Interviewer: The target is the sulfur relay protein DsrH from Gammaproteobacteria.

Its sequence is: MTLHTLNRAPSNAALLADCLRACSSGDTLLLIEDGAYCALAGQPIAWPIGVTVCALAADVAARGLDNRLASSIEQVDDAGFVQLCCEHARVISWY

The starting nanobody is: DVQLVESGGGLVQAGGSLRVSCAASGRDSVFDLMGWFRQAPGKEREFVAAITRVLGTTYYADSVKGRFTISRDSAKNTVYLQMNSLKPEDTAVYYCAAAYYPDRDRAYLEGFYEYWGQGTQVTVSS

This is the structural model for those sequences.
């Protein structure tokens, strides 16, 4: 199982598409920094089946997105991020 | 051929406790949201509790909050519902349900869940 991090806004469509194509069932996608904008409700993003998508709470708060996230995306704190890194066999960063 | 198999139902006296479990198996049986609904005779099936796979976020119906605890064992692909302080009103068939995605707004809706077990009877006597 792989942990993917994505730090670019959905306006970077090529990076987002590459990231989603690399995801496999059982992987986790953590949206960090400007990647938190991908988590907004109403974004036309088809998340892969079997991939858990979450957003880093600090980055959501820093951008004022707390009440605007898609209902399917959970937030994780910094301790949870460290735990995800420890629990996954690989980490791939998309920047 | 996804399969959800409930176990642990039975007869218990009011004030007692019971734990039910649900094991998911088959191809593509890793679900990001699993939960419990119940149906009493003559009533609509109602939400009880749900839990997410990765973050362990829990959802409870108001009628069970503080008495029921949902938990999961990801290694066994199994969810548990610990039911304490049981009341006769808790008598129902308890159904396990699963969805591929979590959703904090739709986790309470039976129509969101794609897969269902056959149910286990819980009976609470006076």
């Amino acid at each position: 199982m792989t942990l993917h991090t994505l730090n670019r806004a959905p306006s970077n469509a090529a990076l987002l598409a590459d990231c989603l194509r690399a995801c496999s069932s059982g992987d986790t996608l953590l949206l960090i920094e400007d990647g938190a904008y991908c988590a907004l409700a109403g974004q036309p993003i088809a998340w892969p089946i079997g991939v858990t998508v979450c957003a880093l709470a600090a980055d959501v708060a820093a951008r004022g997105l707390d009440n605007r996230l898609a209902s399917s995306i959970e937030q994780v704190d910094d301790a949870g991020f460290v735990q995800l890194c420890c629990e996954h066999a690989r980490v791939i960063s998309w920047y | 051929d996804v399969q959800l198999v409930e176990s642990g139902g039975g007869l218990v006296q009011a004030g007692g406790s019971l734990r039910v479990s649900c094991a998911a198996s088959g191809r593509d049986s890793v679900f990001d949201l699993m939960g419990w609904f119940r149906q009493a005779p003559g009533k609509e099936r109602e939400f009880v509790a749900a839990i997410t796979r990765v973050l362990g976020t829990t959802y409870y119906a108001d009628s069970v909050k503080g008495r029921f605890t949902i938990s999961r064992d990801s290694a066994k692909n199994t969810v548990y519902l610990q039911m304490n302080s049981l009341k006769p009103e808790d008598t129902a068939v308890y159904y396990c349900a699963a969805a591929y995605y979590p959703d904090r707004d739709r986790a309470y809706l039976e129509g969101f869940y794609e897969y269902w077990g056959q149910g286990t009877q819980v009976t609470v006597s006076s």

Every structure and outcome here is computed, and none is measured.

Identify the impact of the first trial, D103F, on binding strength.

Designer: Predicted binding falls sharply against the starting design, our reference. The binder's Asp103, in CDR3, rests against target Ser71 and hydrogen-bonds to it. Phenylalanine's ring cannot make such a bond, which may explain why no reliable complex emerges.

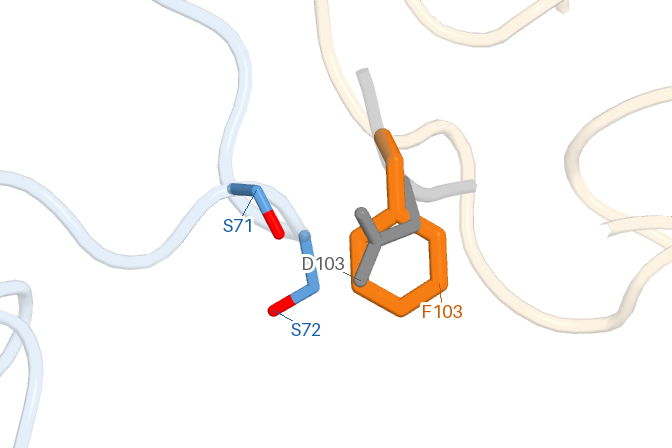
D103F beside target Ser71 and Ser72, with the old side chain gray, the new one orange and target residues blue. Throughout, dashed lines are the polar contacts of just the one model drawn; the text counts only contacts that most of the models share.

Interviewer: Can you tell me whether D103R damages the interface?

Designer: Yes, predicted binding suffers badly, and the binder's placement becomes uncertain. Arginine can form hydrogen bonds, but it is longer than aspartate and oppositely charged, so polarity alone seems insufficient beside target Ser71.

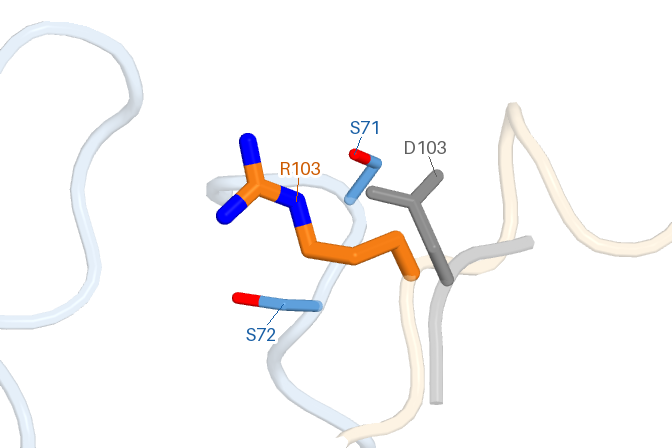
D103R laid onto the reference pose, near target Ser71 and Ser72.

Interviewer: Does Y100K+D103S reduce binding?

Designer: Yes, it reduces predicted binding and leaves no dependable pose. The binder's Tyr100, in CDR3, has no stable target contact, so suspicion falls on serine, which lacks Asp103's charge and reach toward target Ser71. The two effects cannot be separated, though.

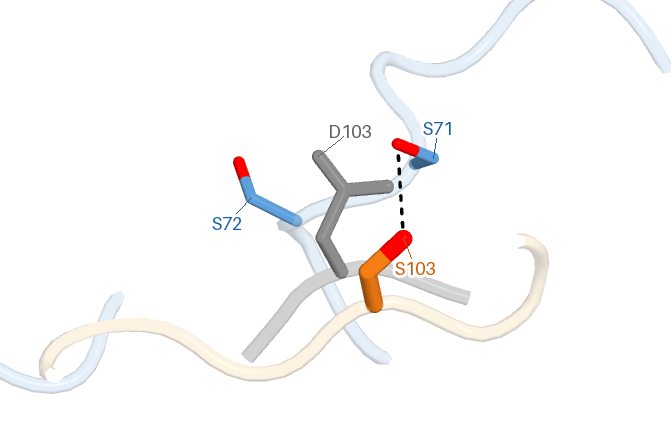
D103S with target Ser71 and Ser72.

Interviewer: What is the impact of R53H+D103S?

Designer: Computed binding drops steeply, with no trustworthy pose. Besides changing Asp103, this replaces the binder's Arg53, in CDR2, which hydrogen-bonds to target Thr52. The shorter histidine may not reach, so both loops could be losing a polar contact.

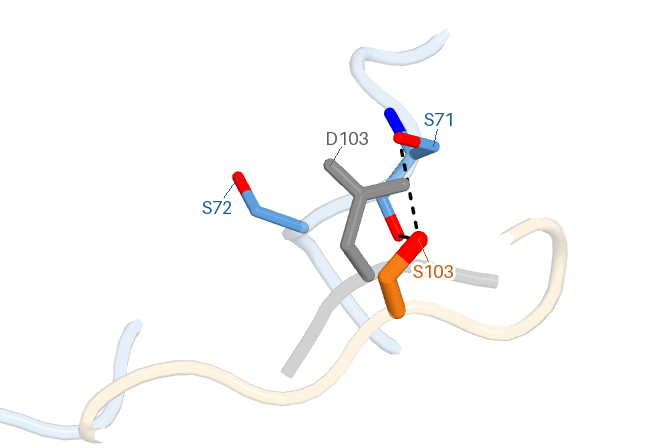
D103S next to target Ser71 and Ser72.

Interviewer: Would V54Y+R104Y damage the interface?

Designer: Yes, binding is expected to suffer greatly. The binder's Val54, in CDR2, leans on target Thr52. Its Arg104, in CDR3, hydrogen-bonds to the backbone of target Leu69, Ala70, Ser71 and Ile73, and lies against Ser71, pairing backbone to backbone. Tyrosine may crowd the first site and lack arginine's spread of donors at the second, but the new arrangement is unresolved.

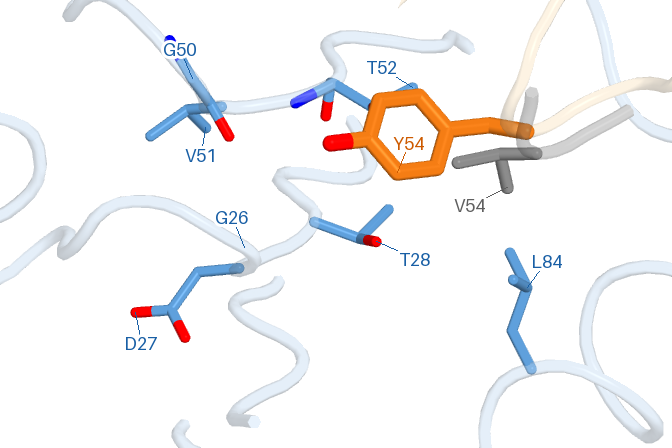
V54Y overlaid on the reference pose, among target residues including Thr28, Thr52 and Leu84.

Interviewer: Does R104P weaken binding?

Designer: Yes, the predicted loss is large, and no convincing pose remains. Proline has neither arginine's guanidinium group nor a backbone amide hydrogen, so it probably cannot sustain the bonds to the target loop around Ser71.

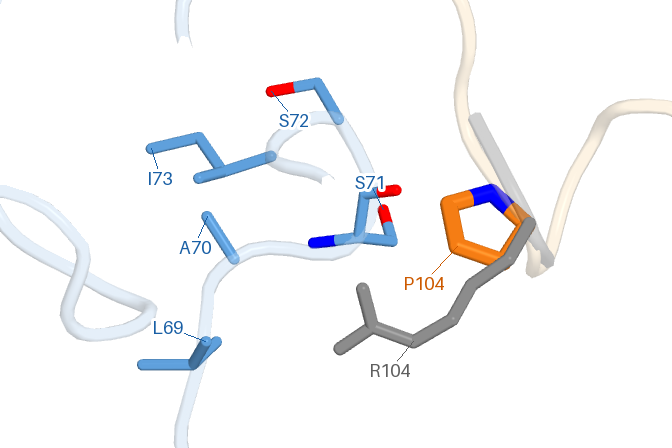
R104P laid onto the reference pose, beside target Leu69 through Ile73.

Interviewer: Identify the impact of L55Y+Y101Q.

Designer: Predicted binding strength increases, and this becomes the reference. In CDR2, the binder's Leu55 touches target Glu74 and Val76. Tyrosine keeps Val76, reaches target Asp77 and Gly80, and hydrogen-bonds to Asp77. The binder's Val54 also gains target Leu84. In CDR3, Gln101 gives up Tyr101's contact with target Ile49 and finds no lasting replacement. The added reach at position 55 could help, but neither mutation is tested alone.

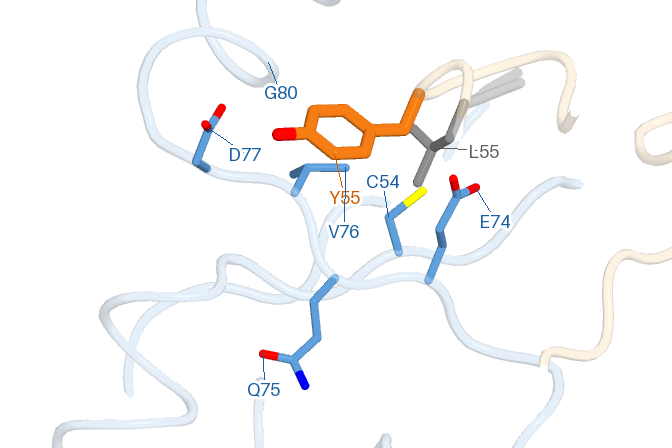
L55Y with target Glu74, Val76, Asp77 and Gly80.

Interviewer: Can you say whether T52R+Y55K harms the interface?

Designer: Yes, modelled binding suffers severely, and the binder cannot be placed reliably. Its own Thr52, in CDR2, nestles against target Glu74 and hydrogen-bonds to it, while its Tyr55 bonds to target Asp77. Positive charges might seem suited to these acids, but a long side chain may not fit where a compact one does. This trial alone cannot assign blame.

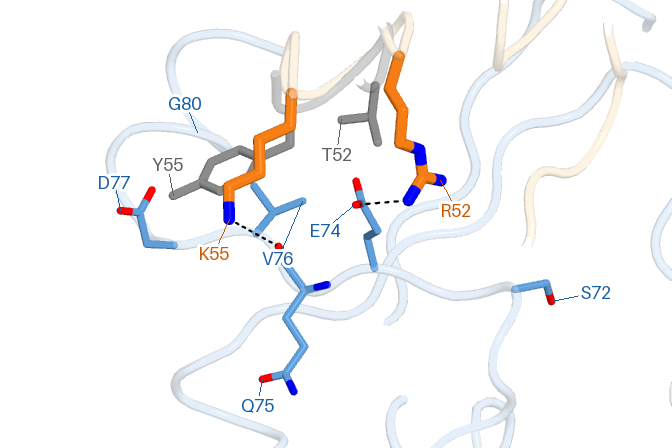
T52R+Y55K near target Glu74, Val76 and Asp77.

Interviewer: Does R53E+D103S+R104Q reduce binding?

Designer: Yes, drastically in the prediction, with no settled pose. These binder positions supply hydrogen bonds to target Thr52, Ser71 and the backbone of Leu69 and Ala70. Every replacement is shorter and changes the charge, so several bonds may fail together.

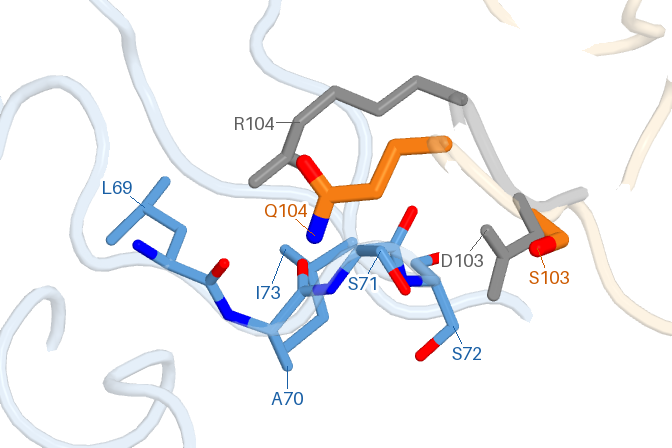
D103S+R104Q overlaid on the reference pose, by target Leu69 through Ile73.

Interviewer: What impact does Y55K have by itself?

Designer: Predicted binding strengthens, and Lys55 joins the reference. It gives up tyrosine's contacts with target Val76, Asp77 and Gly80 to lie against Glu74, with a hydrogen bond involving backbone. The binder's Pro102 also meets Glu74, while its Val54 leaves target Thr52 and Leu84. Opposite charges may help, although no salt bridge appears. This points to T52R, alone or in combination, as the trouble in T52R+Y55K.

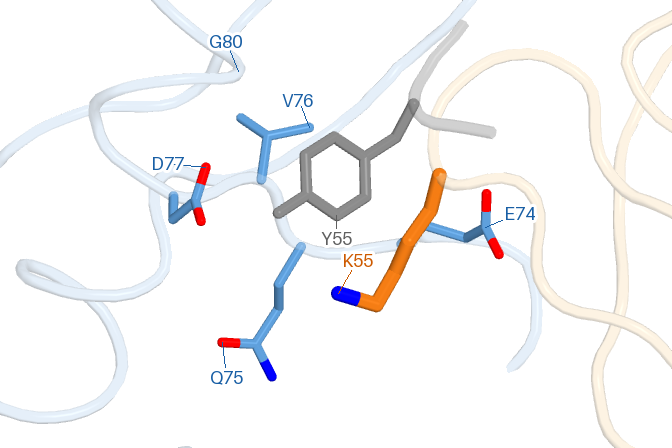
Y55K with target Glu74, Val76, Asp77 and Gly80.

Interviewer: Would T52V+D103L+R104L damage the interface?

Designer: Yes, computed binding is far weaker, and no credible pose is found. Valine resembles the binder's Thr52 in shape but has no hydroxyl to offer target Glu74. The leucines likewise offer no side-chain hydrogen bonds to the target's Ser71 loop. Lost polar contacts are a plausible cause, with each mutation's share unknown.

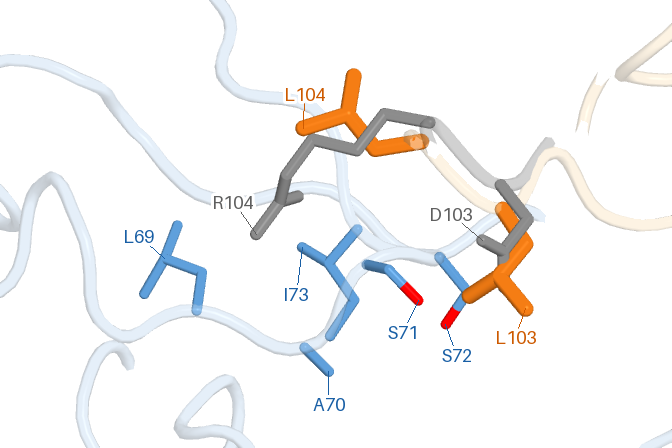
D103L+R104L laid onto the reference pose, along target Leu69 through Ile73.

Interviewer: Does D28S+R53M lower binding?

Designer: Yes, it lowers predicted binding greatly. In the reference, the binder's Asp28, in CDR1, hydrogen-bonds to target Ser25, which serine only grazes. Met53 loses Arg53's bond to target Thr52. The binder's Asp105 also slips off target Ser71, and its Asp32 approaches the like charge of target Glu74. These costs apparently outweigh new contacts from binder Val30 to target Gly26 and from binder Val54 to target Thr52.

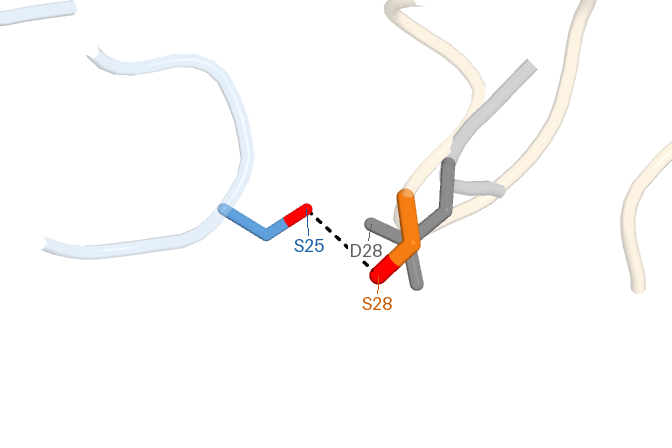
D28S beside target Ser25.

Interviewer: Identify the impact of D32L+K55V+R106K.

Designer: Binding is predicted to increase, so all three enter the reference. In CDR1, Leu32 trades aspartate's hydrogen bond with target Thr52 for contact with target Gly50, which the binder's Val30 now touches too. Val55 loses lysine's hydrogen bond but fits against target Cys54, Glu74 and Val76. Lys106, in CDR3, has no persistent target contact, like the arginine before it. The binder's Val54 regains target Thr52, while its Arg53 loses the bond there and its Pro102 leaves target Glu74. Better nonpolar packing may explain the gain, but no single mutation can take the credit.

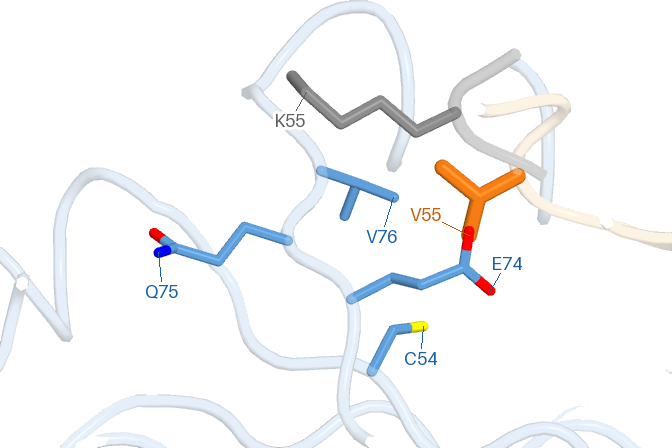
K55V with target Cys54, Glu74, Gln75 and Val76.

Interviewer: Can you tell me whether D103Y hurts the interface?

Designer: Yes, predicted binding suffers heavily, and the pose is unreliable. Tyrosine has a hydroxyl, but at the far end of a bulky ring it probably cannot reproduce Asp103's close hydrogen bond with target Ser71.

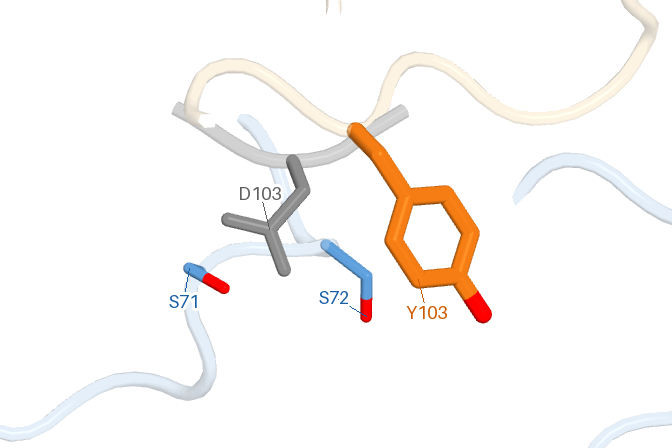
D103Y near target Ser71 and Ser72.

Interviewer: Does D103N+R104K reduce binding?

Designer: Yes, the computed drop is large, although both changes are conservative. The binder's Asn103 still touches target Ser71 but loses the hydrogen bond. Lys104 keeps the contact and backbone pairing with Ser71, yet loses the bonds to target Leu69 and Ala70. The binder's Asp105 switches from packing against Ser71 to hydrogen-bonding with it, apparently without compensating. Exact side-chain geometry seems to matter here.

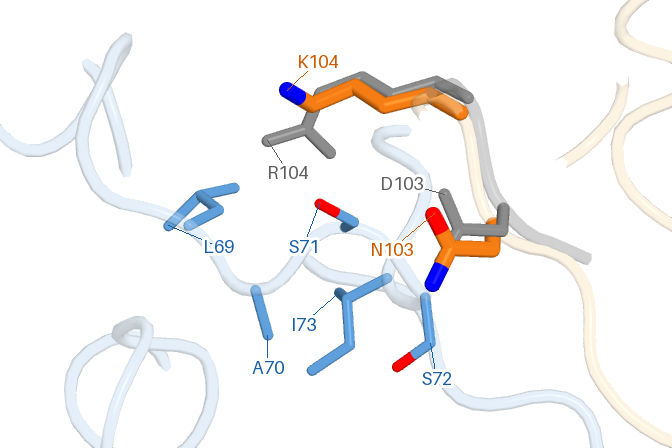
D103N+R104K beside target Leu69 through Ile73.

Interviewer: How does R104F affect binding strength?

Designer: Predicted strength decreases. The binder's Phe104 lies against target Ala70 and Ser71 and keeps the backbone pairing with Ser71. The hydrogen bonds to target Leu69 and Ala70 disappear, and the binder's Val30 leaves target Gly50. The ring's packing seems to replace only part of what arginine provides.

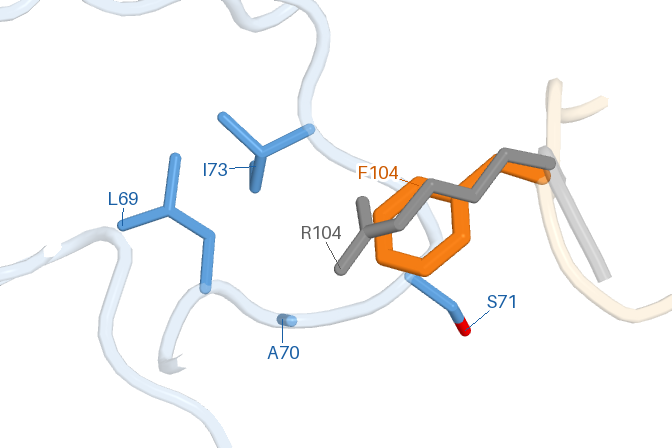
R104F with target Leu69, Ala70, Ser71 and Ile73.

Interviewer: Would T52V+D103Y+R104Y damage the interface?

Designer: Yes, binding is expected to be much weaker, with no clear placement. The binder loses the hydroxyl facing target Glu74 and presents two bulky rings to the target's Ser71 loop. D103Y alone already causes a large predicted loss, so what the others add is unclear.

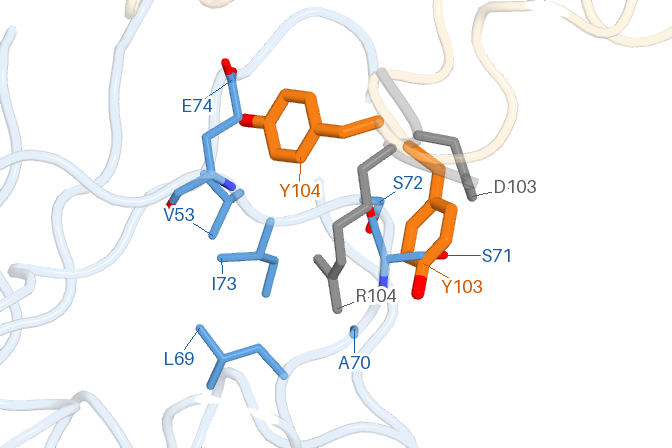
D103Y+R104Y overlaid on the reference pose, near target Val53 and Leu69 through Glu74.

Interviewer: Which design is best overall?

Designer: The reference established by D32L+K55V+R106K, which differs from the start by D32L+L55V+Y101Q+R106K. It is predicted to bind far better than the starting design, and its interface is modelled with confidence.

Its sequence is: DVQLVESGGGLVQAGGSLRVSCAASGRDSVFLLMGWFRQAPGKEREFVAAITRVVGTTYYADSVKGRFTISRDSAKNTVYLQMNSLKPEDTAVYYCAAAYQPDRDKAYLEGFYEYWGQGTQVTVSS

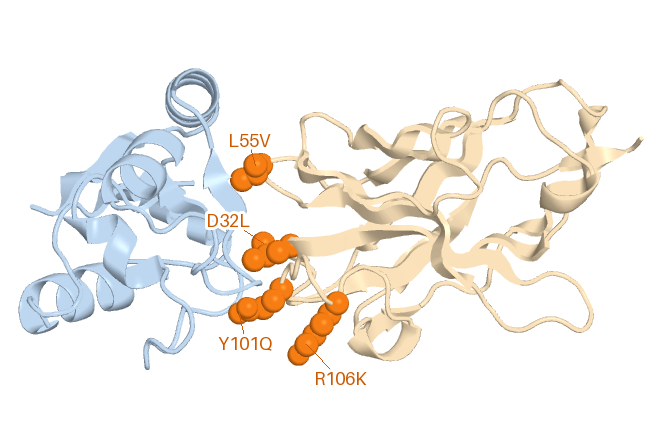
The whole final complex, with the target pale blue, the binder pale orange and side chains that differ from the start as orange spheres.

Interviewer: What does this target want from a binder?

Designer: The predictions favor precise polar contacts with nonpolar packing alongside. In the binder's CDR3, they favor Asp103 bonding to target Ser71, Arg104 bonding to the backbone of that loop, and Asp105 resting against Ser71. In CDR2, the small hydroxyl-bearing Thr52 and Thr57 bond to target Glu74, although Thr52 is never changed alone and Thr57 is never changed at all.

Binder position 55 accepts varied chemistry, and the best design has a compact valine there against target Cys54, Glu74 and Val76. That design also sets Val54 against target Thr52, and Val30 and Leu32 against target Gly50.

The predictions argue against replacing the binder's Asp103 or Arg104, whether with rings, aliphatic residues or even a pair of close relatives. They also suggest caution at its Thr52 and Arg53, since every combination that alters either fares far worse, though Arg53 no longer bonds to the target in the best design.